Tuning a nanobody against a Bacillales response regulator domain

The target was a response regulatory domain-containing protein from Bacillales, and the sequence used here may represent just one domain of it. The nanobody's site lay mostly on two helical stretches, with a little help from neighboring loops.

Target sequence: MYKVVIADDRSIVREGLHILLQSCGDYTVAGEAADGNEAIAQSLALAPDLLLTDLKMPGTSIIEGARSLKDTYPAMKIIILTAFDESEDIYRAIKAGVDGYLMKDTSPEVILSTIEDVMKGATCFQPKENSYDEPVLRRALL

Starting nanobody: QVQLVESGGGLVQPGRSLRLSCAASGYTLSNALTAWYRQAPGKQRELVASILDNGKPIYADSVKGRFTISRDNGKNTVYLQMNSLKPEDTAVYYCNVVVDNYWGQGTQVTVSS

Co-folded model of the target and the binder:
């Protein structure tokens, strides 16, 4: 049973993620956050196995806070779910140690399989096709 | 120049209290997520308490009810009040501005009979 912190500034999104994670039976939501500072602080205090977070929230960007989380808890996994992305965001997320990056319009089945793969140690980045090119992503992963 | 200066550590008997201070210069603590960490010999550094920019405190379970984090914006200082100290609280305690990654040099707390 993995502990998860979910973070998104919209409560309907958090409710949907809660239902999705509970449908699997392998996850328990240990905490919720509505902004970036709260997401970082809750994750530091709760030591979850997974932080599942929006990118565009009020407060500190999770990309900026990810290094601190990984320094404190090297085993913690961080997955970004975003409604919008740009190739610079993907690059910065990879360099910050984020383990997964997906669009929010990704199907629930793919979100769950991505979470499963990340918890097994994979790094999974699935941005929109038009937001990056392969050389940028490959450079960031090396 | 950002400096974080911790003070207030020492040797105390179990059950006693200490108050740690972290005074900042070159950085305004009221704008930031600030934390106290501790590290015992041979162990990983662990979160003790944090205080959000809006003043909300968040604690590790091991210290809830015994420790209190607070901030005095007029003195640009964050405090950790440590009550009912136990031998397992023995560690070097560090002040940290979390996102911008500024650290103090630490203050030793030793709880021993």
């Amino acid at each position: 049973m993995y502990k998860v912190v979910i973070a998104d500034d919209r409560s309907i999104v958090r409710e949907g993620l809660h239902i999705l994670l509970q449908s699997c039976g392998d996850y328990t939501v240990a905490g919720e956050a509505a902004d970036g500072n709260e997401a970082i602080a809750q994750s530091l205090a709760l030591a979850p196995d997974l932080l599942l977070t929006d990118l565009k929230m009020p407060g500190t960007s999770i990309i900026e806070g990810a290094r601190s989380l990984k320094d404190t808890y090297p085993a913690m996994k961080i997955i970004i779910l975003t409604a919008f992305d740009e190739s610079e965001d993907i690059y910065r997320a990879i360099k910050a140690g984020v383990d997964g990056y997906l669009m929010k319009d990704t199907s629930p089945e793919v979100i769950l399989s991505t979470i499963e793969d990340v918890m097994k140690g994979a790094t999974c980045f699935q941005p929109k096709e038009n937001s990056y090119d392969e050389p940028v992503l490959r450079r960031a992963l090396l | 120049q950002v400096q974080l200066v911790e003070s207030g550590g020492g040797l105390v008997q179990p059950g006693r209290s200490l108050r740690l201070s972290c005074a900042a210069s070159g950085y305004t603590l009221s704008n930031a997520l600030t934390a106290w960490y501790r590290q015992a010999p041979g162990k990983q550094r662990e979160l003790v308490a944090s205080i959000l920019d809006n003043g909300k405190p968040i604690y590790a379970d091991s210290v809830k009810g015994r420790f209190t984090i607070s901030r005095d914006n007029g003195k640009n200082t964050v405090y950790l009040q440590m009550n009912s100290l136990k031998p397992e609280d023995t560690a070097v305690y560090y002040c940290n501005v979390v996102v911008d990654n500024y650290w103090g040099q630490g203050t030793q707390v030793t709880v021993s009979s």

All structures and binding changes here came from a model's prediction of each variant's interface, and none was measured. Residues are numbered sequentially along each chain, without an antibody numbering scheme.

One helical stretch of the target ran from polar N37 and E38 into a largely hydrophobic patch of I40, A41, L44 and A45, with Q42 alongside. The starting nanobody met it with L33 from CDR1, with L52, D53, K56 and I58 from CDR2, and with framework L47. In CDR3, V98 touched target L44 and made a backbone hydrogen bond to S68 in the other stretch, while V99 rested on target T60 and E64. The nanobody's framework Y37 formed a hydrogen bond to target T72. Each step made one mutation in the best design so far, called the template.

The first step, L33->I in CDR1, scored far below the template. Leucine had rested against target I40 and A41, but with isoleucine the nanobody could not be placed reliably. The two side chains are the same size and similarly hydrophobic, so shape was the likely problem: isoleucine branches right next to the backbone, where this position may have had little room. Leucine stayed.

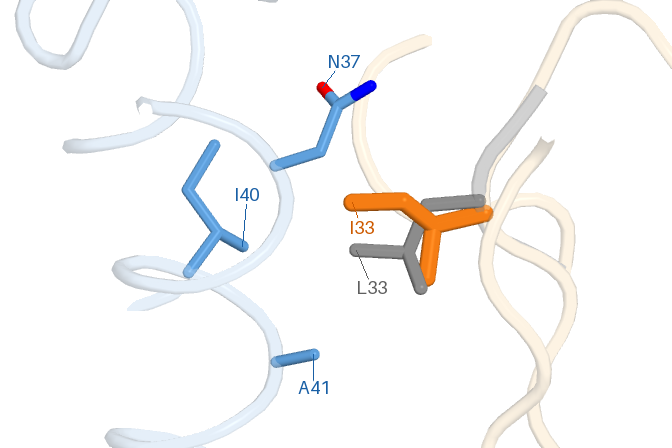
L33->I near target N37, I40 and A41, with the old side chain in gray, the new one in orange and target residues in blue. Dashes in these pictures mark polar contacts in a single prediction; the description keeps to bonds found in a majority of the models.

K56->T, in CDR2, was computed to be about neutral. Lysine had formed a salt bridge with target E38, whereas the short, uncharged threonine made no consistent contact. The bridge apparently contributed little, as often happens when water competes for both charges. With nothing gained, the template kept K56.

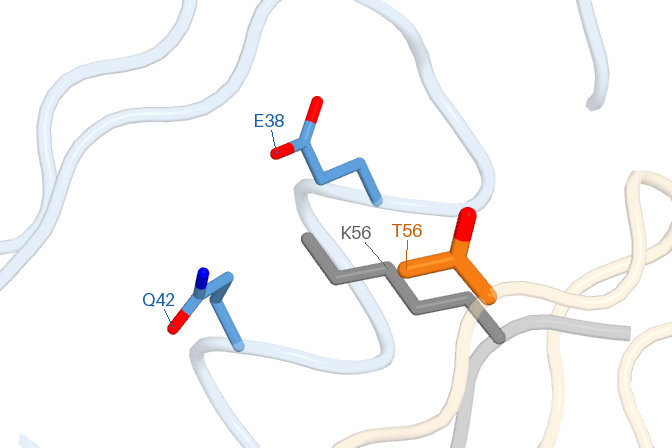
K56->T, shown with target E38 and Q42.

In CDR3, V99->Q brought a large predicted loss. Valine had lain against target T60 and E64, and the glutamine variant gave no dependable binding arrangement. A polar side chain might seem a good match for those neighbors, but threonine and glutamate also offer carbon surfaces, which a compact valine may have covered better than a long, flexible amide.

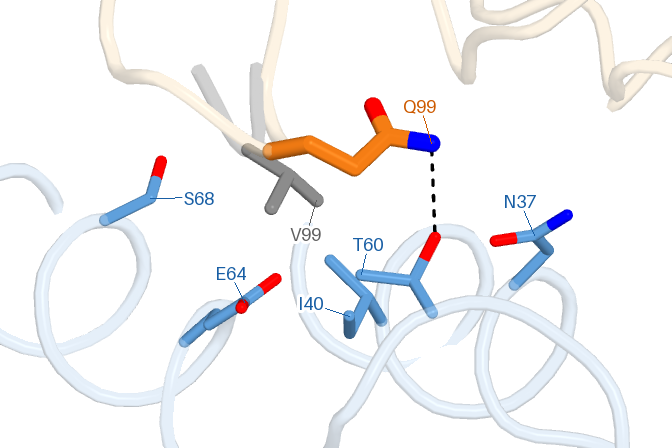
V99->Q among target N37, I40, T60, E64 and S68.

K56->R scored about level with the template. Arginine preserved both the positive charge and the salt bridge to target E38. Since neither removing the bridge nor rebuilding it with another side chain had made much difference, this CDR2 position looked tolerant. Lysine was again retained.

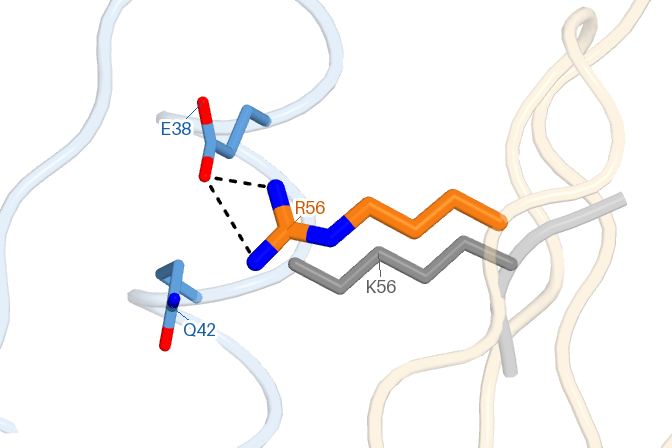
K56->R beside target E38 and Q42.

The predicted effect of V99->L was strongly negative. Valine's contacts with target T60 and E64 gave way to a complex too uncertain to interpret. Hydrophobicity alone was evidently not enough here. Leucine, like glutamine, lacks valine's branch at the beta carbon, which may have helped set the shape of CDR3 or its fit against the target.

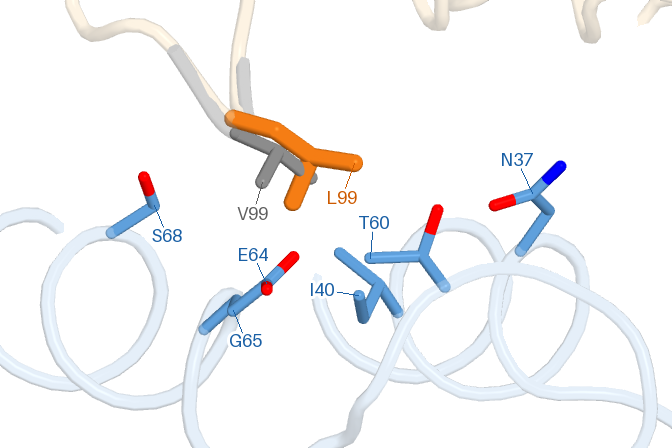
V99->L with nearby target residues, including T60, E64, G65 and S68.

V99->I produced essentially no predicted change. Isoleucine still touched target T60, although it no longer made valine's contact with E64. It was the only tolerated replacement at this position and the only beta-branched one, supporting the idea that branching near the backbone mattered. The template remained the starting design.

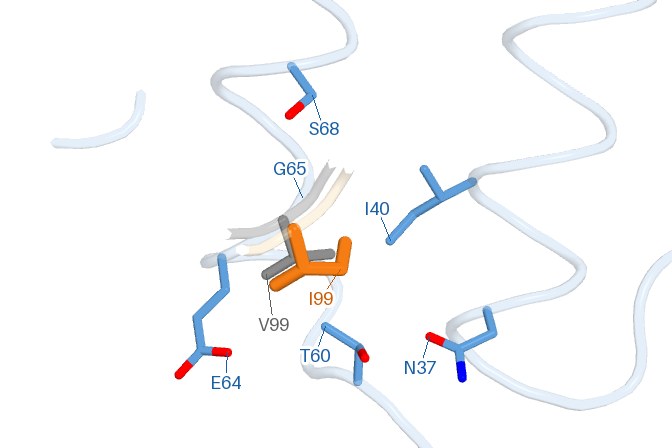
V99->I in the region of target T60, E64, G65 and S68.

Back in CDR2, I58->Y scored far above the template. Tyrosine lay against target A41 and Q42, just as isoleucine had, so the identity of its partners did not explain the gain. One plausible reading is that a flat ring covered the small alanine and the neighboring glutamine more fully than an aliphatic side chain could. Y58 was carried forward in the new template.

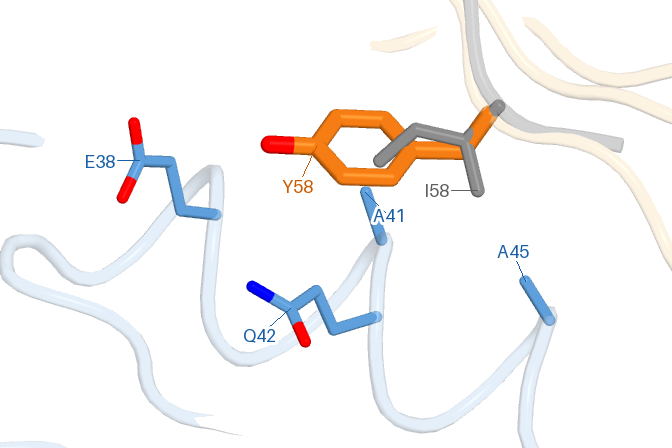
I58->Y alongside target E38, A41, Q42 and A45.

Y58->W was computed to be highly unfavorable. Where tyrosine had settled on target A41 and Q42, tryptophan left the nanobody without a trustworthy placement. Its double ring may have been too bulky for the space beside the helix, and it also lacks tyrosine's hydroxyl. Being aromatic was not sufficient, and Y58 stayed.

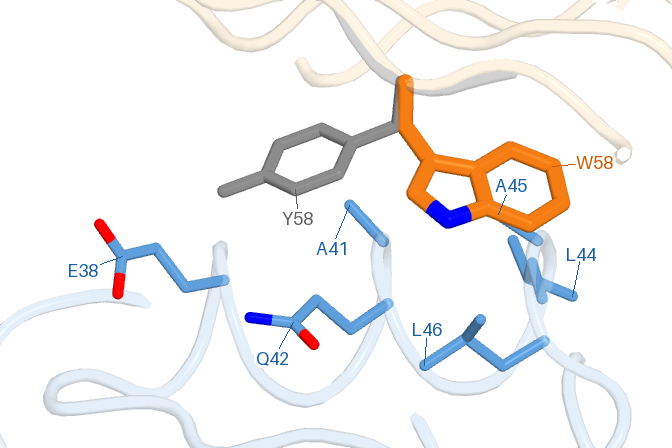
Y58->W laid onto the earlier design's pose, with target residues including A41, Q42, A45 and L46.

The next step, L33->F, gave a predicted loss. Phenylalanine kept leucine's contacts with target I40 and A41, and nanobody D53 picked up a hydrogen bond to target N37, present at the start but absent from the current template. In CDR3, however, V98 lost touch with target L44, and V99 with target E64. The larger ring may have shifted the nanobody enough to loosen that side of the interface, and it was not adopted.

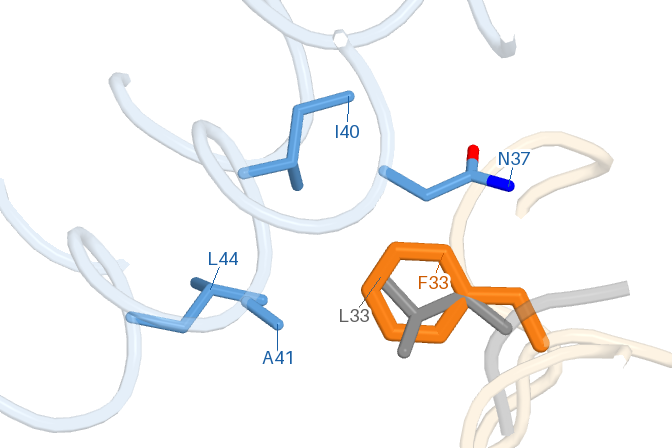
L33->F next to target N37, I40, A41 and L44.

For S50->V in CDR2, the predicted effect was strongly positive. Serine had only grazed target A41, while valine sat firmly against it. Nanobody L33 also gained a contact with target N37, and nanobody D53 formed its hydrogen bond to the same residue. Alanine's methyl group offers nothing for a hydroxyl to bond with, so a small hydrophobic partner probably filled the space better and helped the surrounding residues settle. V50 joined Y58 in the template.

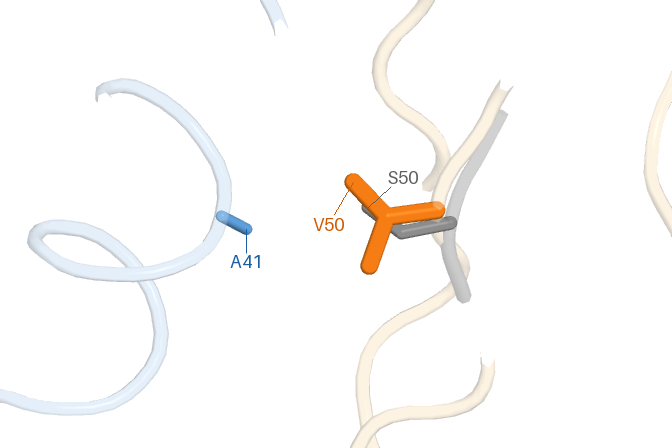
S50->V opposite target A41.

V50->E scored far below this template. Glutamate still reached target A41, but nanobody L33 lost its contact with target N37. The likely cost was placing a charged group against a nonpolar surface, where it would shed water with little compensation. A contact can persist even when its chemistry is poorly matched.

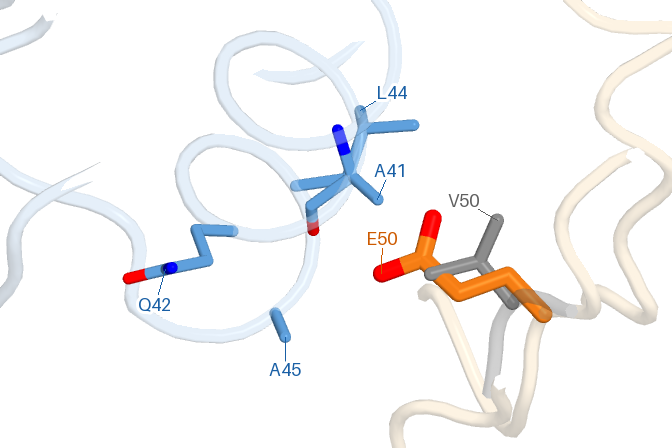
V50->E with target A41, Q42, L44 and A45.

A large predicted loss followed D53->I in CDR2. Aspartate had formed a hydrogen bond with target N37, whereas isoleucine merely brushed that residue, and nanobody L33 lost contact with target A41. A hydrocarbon side chain cannot accept a hydrogen bond from asparagine's amide, which suggests that this end of the site needed a polar partner. D53 was kept.

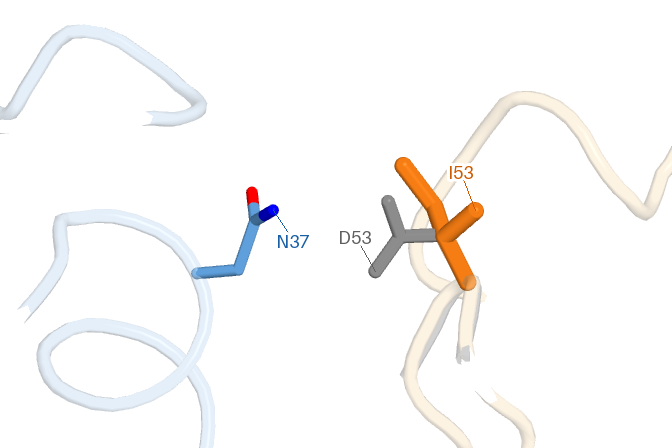
D53->I beside target N37.

Y58->V was computed to be unfavorable. Valine retained tyrosine's contacts with target A41 and Q42 and added A45, while nanobody V50 now reached target L44. Those extra partners did not account for the result. As in the earlier comparison with isoleucine, tyrosine's broad ring may simply have fitted the helix better than a branched aliphatic group, and it remained in the template.

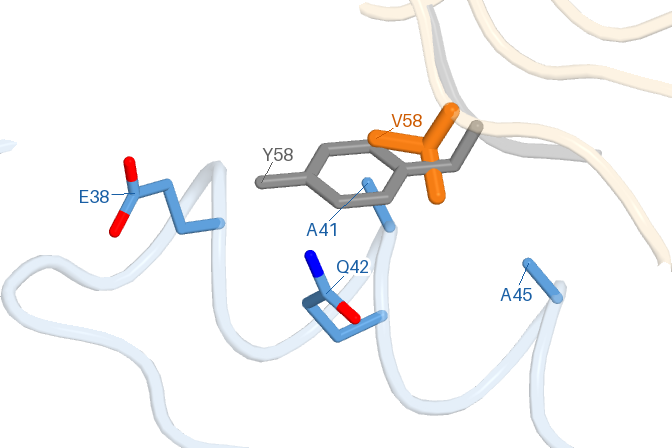
Y58->V near target E38, A41, Q42 and A45.

The mutation V50->L had a negative predicted effect. Leucine touched target A41 as valine had, but nanobody L33 came away from that alanine, and nanobody L52 from target E38. The longer side chain may have propped the surfaces apart. Together with serine and glutamate, this suggested that position 50 called for something both small and nonpolar, and valine stayed.

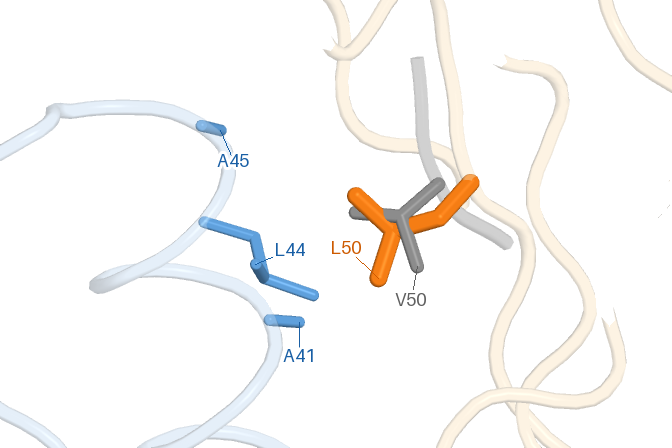
V50->L, shown with target A41, L44 and A45.

L52->N, in CDR2, scored about the same as the template. Leucine had spread across target N37, E38 and A41, while asparagine only skimmed N37 and E38. Nanobody L33 also lost its contact with target A41. The thinner contacts did not explain the unchanged outcome, though they hinted that L52 contributed less than it appeared to. The template kept leucine.

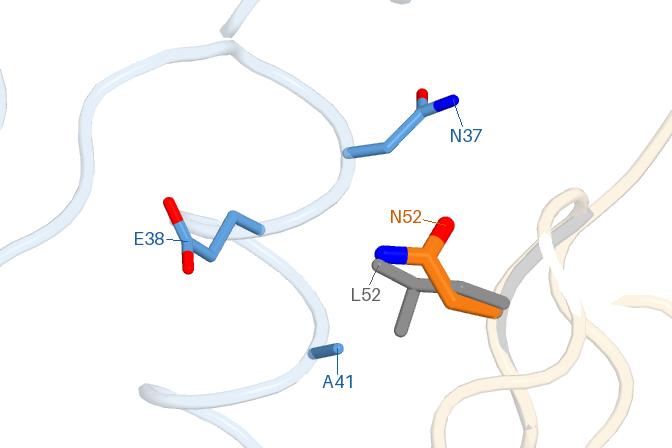
L52->N alongside target N37, E38 and A41.

L33->F, now tried with V50 in place, scored below the template. Leucine had touched target N37, I40 and A41, and phenylalanine held only the first two. The contacts lost differed from those in the earlier attempt, but both results were consistent with a ring too bulky for this spot. L33 was retained.

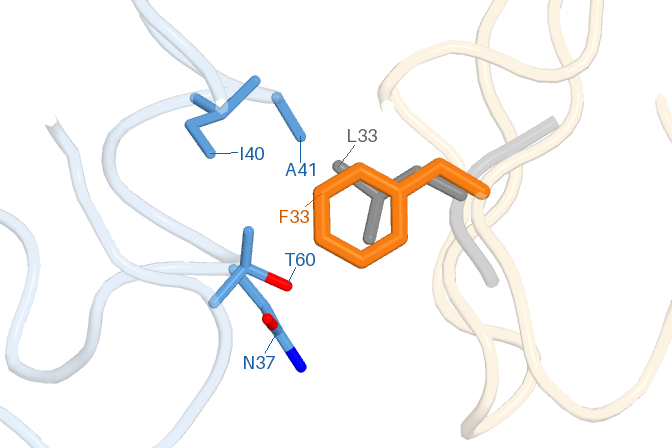
L33->F among target N37, I40, A41 and T60.

The best design overall was therefore S50->V + I58->Y. It scored far above the starting nanobody, and its interface was predicted with confidence.

Final nanobody: QVQLVESGGGLVQPGRSLRLSCAASGYTLSNALTAWYRQAPGKQRELVAVILDNGKPYYADSVKGRFTISRDNGKNTVYLQMNSLKPEDTAVYYCNVVVDNYWGQGTQVTVSS

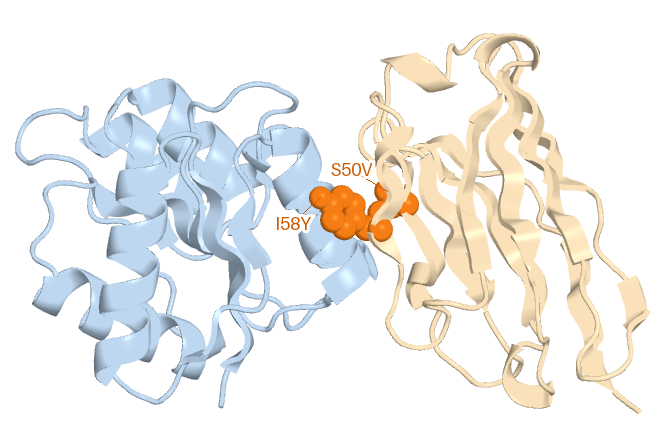
The whole final complex, with the target in pale blue, the nanobody in pale orange and the changed side chains, V50 and Y58, as orange spheres.

The predictions favored a binder that fitted closely around target A41 and its neighbors on the helix. On the nanobody, that meant leucine at 33, a small hydrophobic valine at 50 and tyrosine at 58, with aspartate at 53 to hydrogen-bond to target N37. Near target T60, they favored a beta-branched valine or isoleucine at nanobody position 99. Nanobody positions 52 and 56 tolerated the replacements tried, while Y37, L47 and V98 made contacts in the final model but were never varied, so their importance remained untested.

The changes to avoid in the binder, by these predictions, were extra bulk around target A41 (phenylalanine at 33, leucine at 50, tryptophan at 58), a negative charge at 50, a hydrophobic replacement at 53 and a smaller aliphatic side chain at 58. Branching also had to suit the position: isoleucine was heavily disfavored at 33, while at 99 it was tolerated and leucine and glutamine were the costly choices.